How does a small helical protein hold an exposed strand that mixes charged side chains, an aromatic ring and backbone groups in need of hydrogen-bond partners? That is the problem posed by this site on a single-stranded DNA-binding protein from the Terrabacteria group. Nothing here is measured in a lab: every structure and every effect comes from computation.

The target sequence is MANVAKITLVGNVGRDLETRYTPQGTLAVNFSLAVNNRRRDASGNQVESTNWYRVNAFGRVAETMVNLSERGFLAKGKQVFVEGRFEAREYQSQDGQTRTSLDVTVGDFSGFQLLGQRGDDGGSGGSGGNYGNDREQQPENRQGDEMDDVPF

The starting minibinder is SEYRFLRAFNRVINDYEAGEISLEAAARRQRQLAAAAERYRRAGGRPELARLMEEMAELLARYLAIGDPDDPEARRIINRAFLKMVRAPRLLQ

Backbone model:
């Protein structure tokens, strides 16, 4: 009989949606999803880690995600709910090491939801203030040491 | 036909990334795709579709020139080409 592995995730989109077609001609998409975890170790220290998942979708679910991405709703940093079939897939990286991809396939629209509100029109009553000056001293913008480059 | 172009485009990328054809073989097939786009334009084909085909062929050439499918720039380039492929059926109408 069939075995089942499913997972539910809430996390933030890493790199932007990638679009492909399968050899059979089916639209396929993927994006990376960062899920942060906080726990305490045996010494009581707070430990934070990030698990990276590869989210996949096909067909009409994929089309919906492409449309959302083109409209700016599914972009890097967006918080989303994802639920689907889970697989830990081993692969060989180019440096010869065996790595594991945490793959989640969204099977229908109920397994995907944008979270949070759009914050793009927040300041209509702006204090017209506006007298701000540019203070541009920032030592360097380290956006993470290649953390924007996901493992896959 | 225009559908043959899209299928050939997709096949080059899948075969190359799977290691089933070499970079040089993929580059030859890319040149065949570029030539097909030019032939479509010369035959009086729809200008928007001819331009799409030419752009996809050029993006493929740039992708192959990087030589590493996992390079972040290569991934961005090929994703742009696939997004154009998503739009191709609308242009065939």
């Amino acid at each position: 009989m069939a075995n089942v592995a499913k997972i539910t995730l809430v996390g933030n989109v890493g790199r932007d949606l990638e679009t492909r077609y399968t050899p059979q001609g089916t639209l396929a998409v993927n994006f990376s999803l960062a899920v942060n975890n906080r726990r305490r170790d045996a010494s009581g220290n707070q430990v934070e880690s990030t698990n990276w998942y590869r989210v996949n979708a096909f067909g009409r679910v994929a089309e919906t995600m492409v449309n959302l991405s083109e409209r700016g709703f599914l972009a890097k940093g967006k918080q989303v709910f994802v639920e689907g079939r889970f697989e830990a897939r081993e692969y060989q990286s180019q440096d010869g090491q065996t790595r594991t991809s945490l793959d989640v396939t969204v099977g229908d629209f109920s397994g995907f939801q944008l979270l949070g509100q759009r914050g793009d029109d927040g300041g209509s009553g702006g204090s017209g203030g506006n007298y701000g000056n540019d203070r541009e001293q920032q030592p360097e913008n380290r956006q993470g040491d290649e953390m924007d480059d996901v493992p896959f | 036909s225009e559908y043959r172009f899209l299928r050939a485009f997709n096949r080059v990328i899948n075969d190359y990334e799977a290691g089933e054809i070499s970079l040089e073989a993929a580059a030859r097939r890319q040149r065949q795709l570029a030539a097909a786009a030019e032939r479509y334009r010369r035959a009086g084909g729809r200008p928007e579709l001819a331009r799409l085909m030419e752009e996809m062929a050029e993006l493929l050439a740039r992708y192959l020139a990087i030589g590493d499918p996992d390079d972040p720039e290569a991934r961005r380039i090929i994703n742009r080409a696939f997004l154009k492929m998503v739009r191709a059926p609308r242009l065939l109408q």

The binder's first and fourth helices meet the target around E18 to P23. Swaps always name binder residues, and each round is compared with the current lead, initially the starting design.

What happens with N14H and D70E? N14, on the first helix, rests against target P23, and loop residue D70 hydrogen-bonds to target Q94. The pair is predicted to boost binding and becomes the current lead. H14 hydrogen-bonds to the backbone of target Y21 and lies against T22 and P23, while E70 only grazes Q94. Histidine's polar ring plausibly supplies the gain, though neither swap is tested alone.

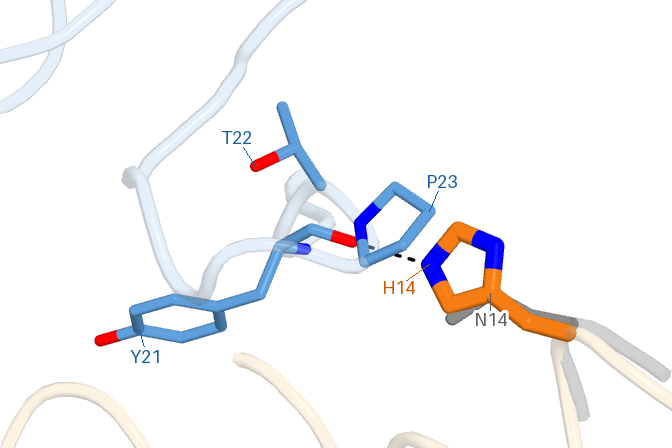
N14H beside target Y21, T22 and P23, with the old side chain gray, the new one orange and target residues blue. Here and below, any dashes link polar atoms that lie close in one sampled model; the text counts only contacts that most of the models share.

How about I78Q with F82W, both on the fourth helix? I78 brushes target R20, and F82 lies across T19, R20 and Y21. This is predicted to diminish binding sharply, leaving no dependable placement from which to read contacts. Tryptophan may be too bulky, or glutamine may weaken hydrophobic packing.

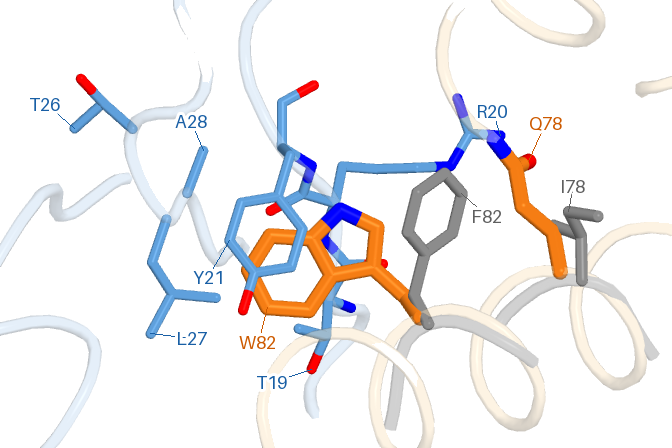
F82W and I78Q near target T19, R20 and Y21.

What do F82K and M85L do? F82 covers that same stretch, and neighboring M85 leans on target Y21. Together they are predicted to diminish binding greatly, and the model cannot settle on a complex. A flexible, positive lysine seems a poor substitute for a ring beside target R20, and branched leucine may fit differently from methionine.

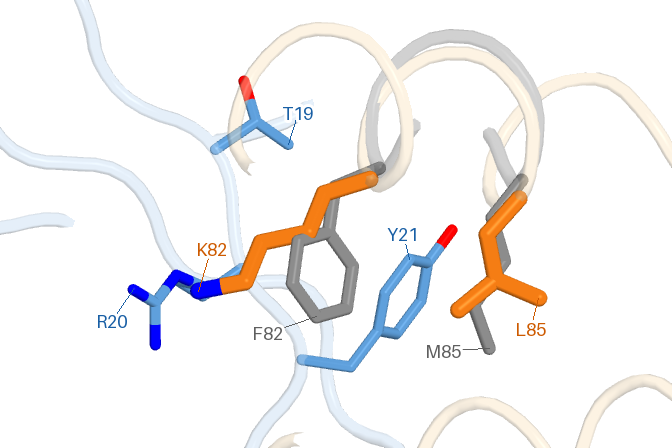
F82K and M85L near target T19, R20 and Y21.

Where do I13D and R76Q take us? I13 just reaches target R20, while R76 has no lasting partner on the target. The round is predicted to diminish binding, with the docking left uncertain. Aspartate might seem a natural match for arginine, but losing isoleucine could disturb the first helix's packing.

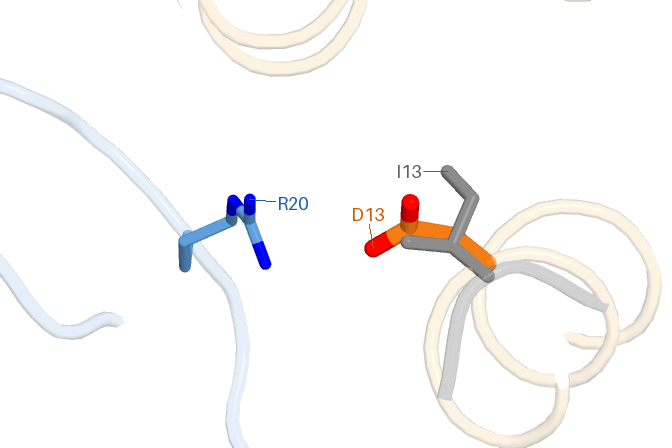
I13D near target R20.

Suppose F82W comes with E17Q instead? Binder E17 forms a salt bridge with target R20, which F82 also touches along with T19 and Y21. Again the combination is predicted to diminish binding steeply, and no reliable arrangement emerges. Tryptophan's recurrence makes its size suspect, although neutralizing E17 also removes a charge pair.

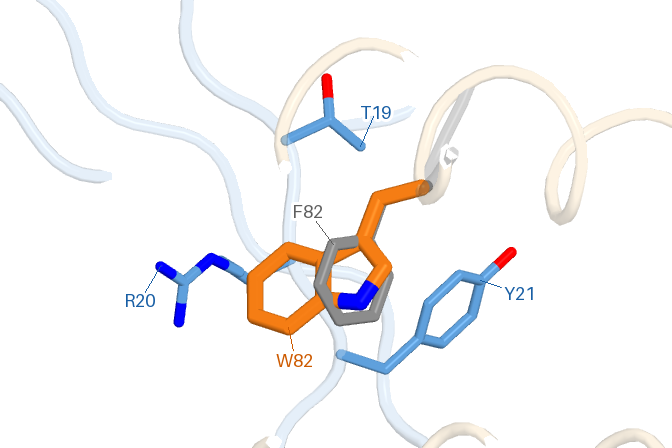
F82W near target T19, R20 and Y21.

And F9L with F82Q? F9, on the first helix, makes no regular target contact, whereas F82 sits on the strand. These swaps are predicted to diminish binding heavily, and the binder's position becomes unclear. Glutamine lacks a broad hydrophobic face, and leucine might alter the binder's own packing.

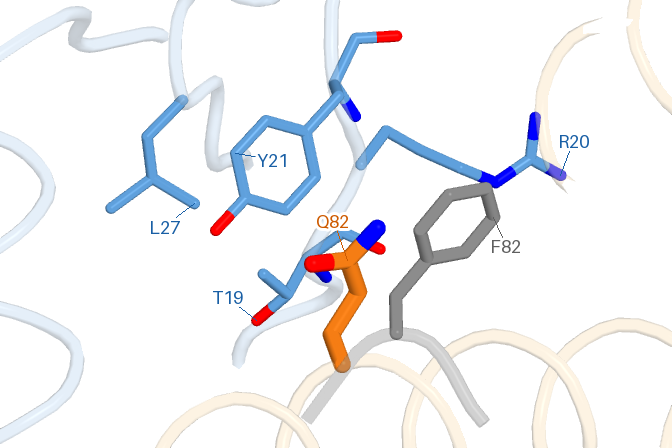
F82Q near target T19, R20, Y21 and L27.

What follows from H14N and F82N? H14 engages target Y21 through P23, and F82 spans T19 through Y21. The change is predicted to diminish binding by a wide margin, without a trustworthy complex. Since the starting design docks with N14, the small, polar replacement at 82 is the likelier problem.

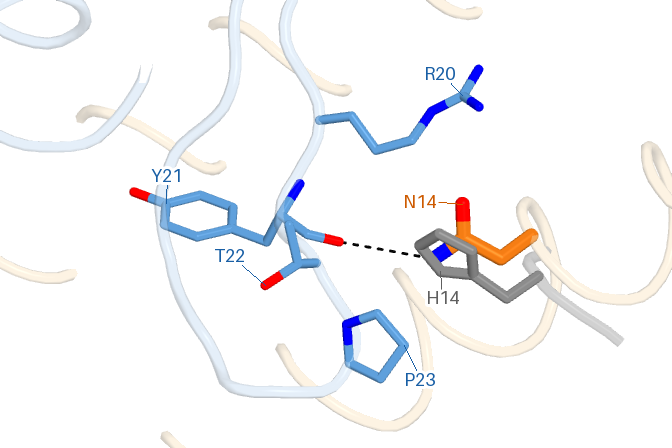
H14N near target R20, Y21, T22 and P23.

How do R75N and V86P fare on the fourth helix? R75 pairs with target E18, hydrogen-bonds to the F152 backbone and touches R15, with like charges close by in R15 and R54. V86 contacts target Y21. They are predicted to diminish binding severely, and the placement is unresolved. Asparagine cannot keep the salt bridge, and proline tends to disrupt helices.

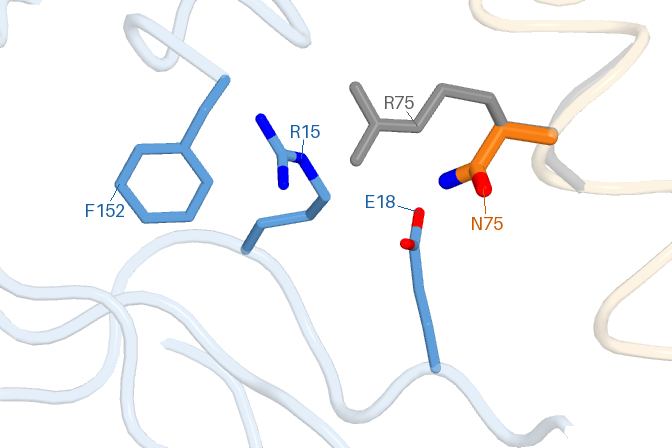
R75N near target R15, E18 and F152.

What if R75Q accompanies N79I? R75 holds the salt bridge to target E18, while N79 touches E18 and hydrogen-bonds to the T19 backbone. This pairing is predicted to diminish binding markedly, with no clear docking. Glutamine has no charge and isoleucine's side chain cannot hydrogen-bond, so either could remove an anchor.

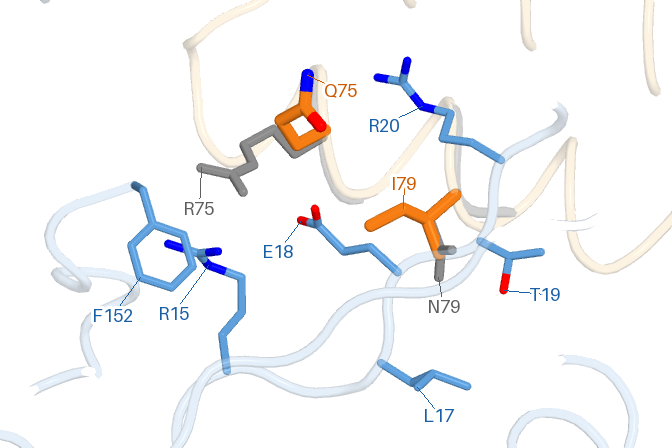
R75Q and N79I near target R15, E18, T19 and F152.

What comes of E17W and R75D? Binder E17 and R75 form salt bridges with target R20 and E18, respectively. Replacing both is predicted to diminish binding drastically, and the model finds no convincing fit. Neither bridge can survive this chemistry, and aspartate may repel E18 despite the positive R15 nearby.

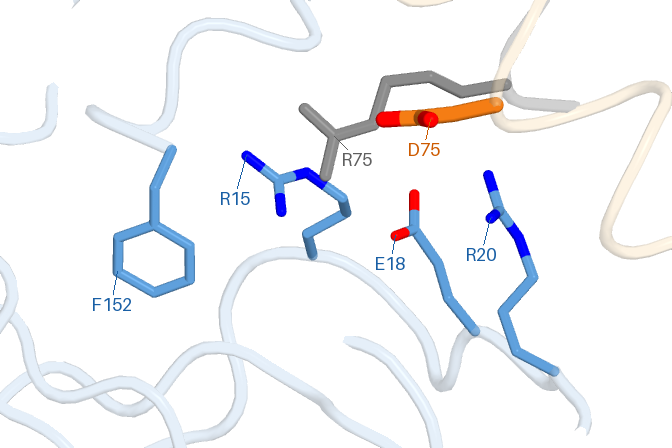
R75D near target R15, E18, R20 and F152.

Now, what about F82Y and R90K? F82 rests on target T19, R20 and Y21, and R90, late in the fourth helix, has no consistent target contact. This round is predicted to boost binding strongly, and both swaps enter the current lead. The binder shifts, with Y82 covering the same residues, K90 still unengaged and R75 losing its hydrogen bond to target F152. Tyrosine preserves the six-membered ring, which probably suits this surface, but the contacts do not explain the gain or assign it to either swap.

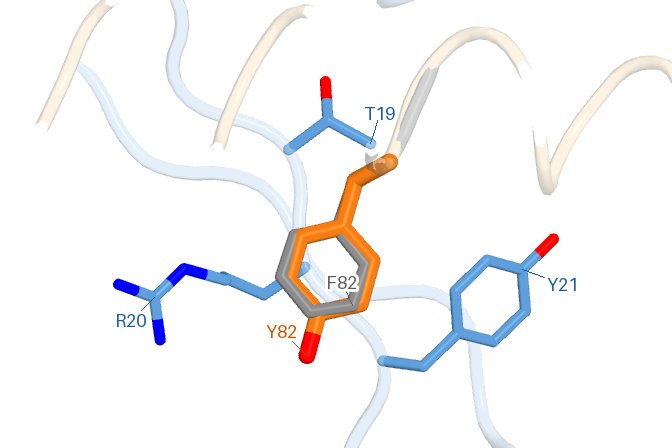
F82Y beside target T19, R20 and Y21.

What would S1A and R75H change? S1, at the binder's tip, has no stable target contact, while R75 still pairs with target E18 near R15. They are predicted to diminish binding substantially, leaving the complex ill-defined. Histidine is shorter than arginine and mostly neutral, so a lost salt bridge is a reasonable guess.

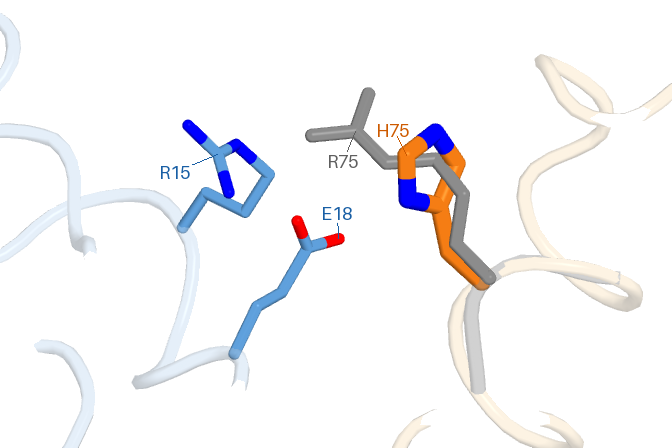
R75H near target R15 and E18.

How does the binder respond to D68S and N79K? Loop residue D68 now only skims target Q94, and N79 hydrogen-bonds to the T19 backbone. The variant is predicted to diminish binding considerably and cannot be placed with assurance. Lysine, like isoleucine earlier, lacks the short amide that may suit this backbone, though D68S could contribute.

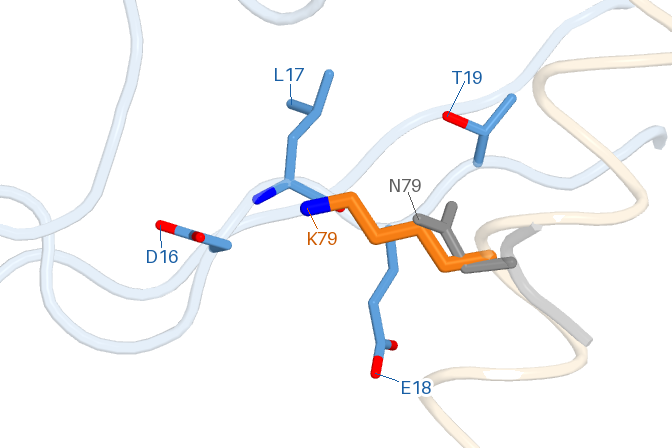
N79K near target D16, L17, E18 and T19.

What about N10T with M85G? N10 hydrogen-bonds to the backbone of target T22, and M85 lies against Y21. These are predicted to diminish binding sharply, with the binder's location in doubt. Threonine may not reach the backbone, while glycine removes a packing side chain and can loosen a helix.

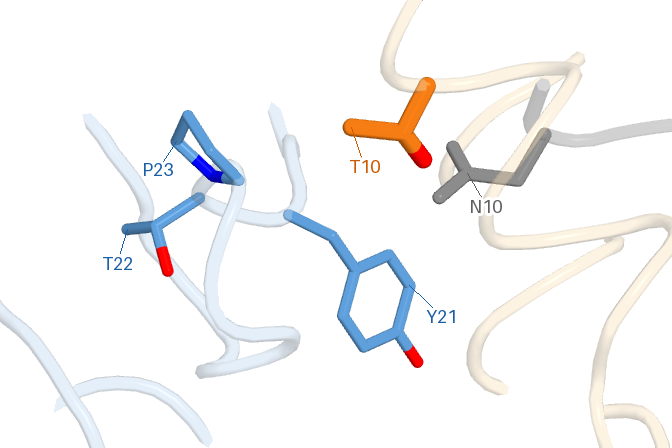
N10T near target Y21, T22 and P23.

What do you expect from R4I and R39Q? These arginines, on the first and second helices, keep no steady hold on the target. The pair is predicted to diminish binding greatly, and no well-defined complex remains. Contacts offer no explanation, though overall charge or the binder's fold might be involved.

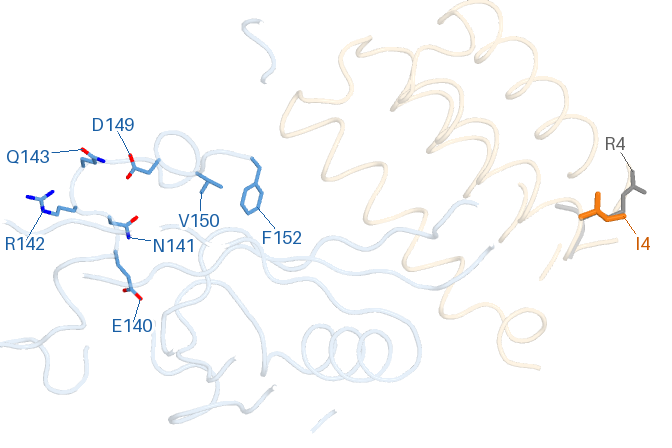
R4I with target E140 to Q143, D149, V150 and F152.

Where do Y82Q and K90R leave things? Y82 covers target T19 through Y21, and K90 has no regular partner. The round is predicted to diminish binding steeply, and the docking becomes unreliable. Earlier leads accommodate R90, so suspicion falls mainly on losing the ring.

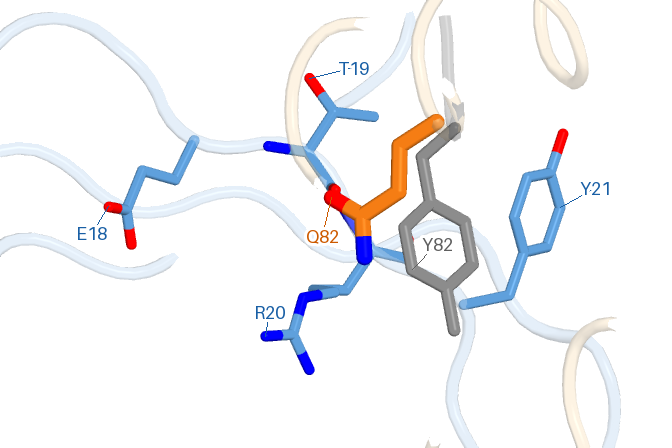
Y82Q near target E18, T19, R20 and Y21.

What happens with E70Q and P89E? The binder's E70 lightly touches target Q94, and P89, in the fourth helix, has no persistent target contact. Together they are predicted to boost binding greatly and become the current lead. The binder shifts again, bringing Q70 against target Q94 and E89 against Y21. Removing proline may steady the helix, and a neutral amide may sit better beside Q94, but their shares cannot be separated.

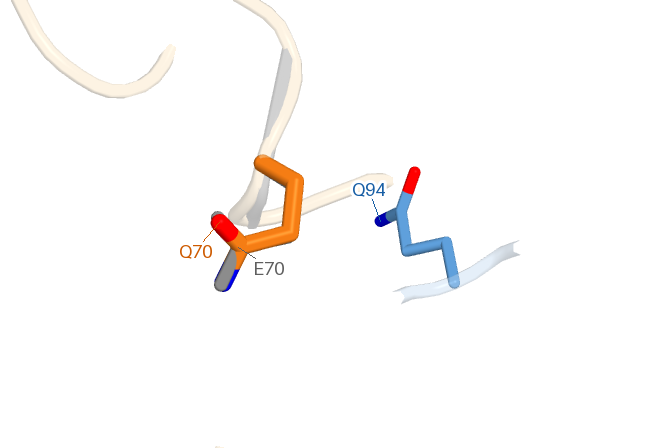
E70Q beside target Q94.

That design is the best overall, carrying N14H, D70Q, F82Y, P89E and R90K. Its interface is confidently modelled, and its predicted binding far exceeds that of the start.

Its sequence is SEYRFLRAFNRVIHDYEAGEISLEAAARRQRQLAAAAERYRRAGGRPELARLMEEMAELLARYLAIGDPQDPEARRIINRAYLKMVRAEKLLQ

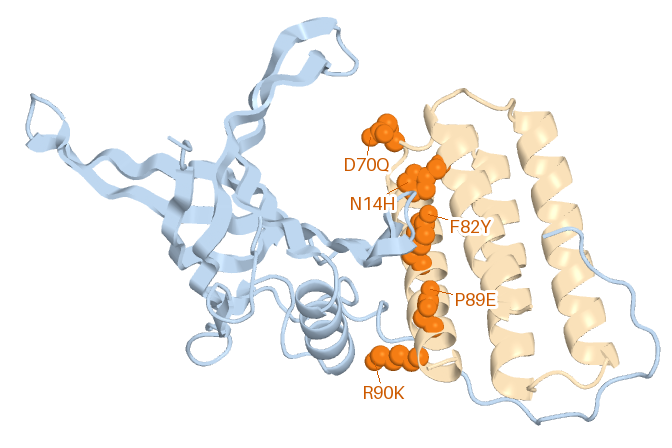
The final complex, with the target pale blue, the binder pale orange and side chains that differ from the start as orange spheres.

So what does this target want? With the caution that every round changes two residues, the predictions favor a six-membered aromatic ring at binder position 82, tyrosine in the best design, lying across target T19, R20 and Y21. Around it, hydrophobic L83 meets target T19, while M85, V86 and E89 gather on Y21. Polar N10, H14 and N79 hydrogen-bond to the target backbone at T22, Y21 and T19, respectively. Binder E17, R75 and R87 supply opposite charges for target R20, E18 and E70, and neutral Q70 rests on target Q94.

The predictions argue against tryptophan or nonaromatic polar residues at 82, removing the charges at 17 and 75, replacing the backbone-binding asparagines, and placing proline or glycine in the fourth helix. They also favor care with residues such as R4 and R39, which may matter even without steady target contact.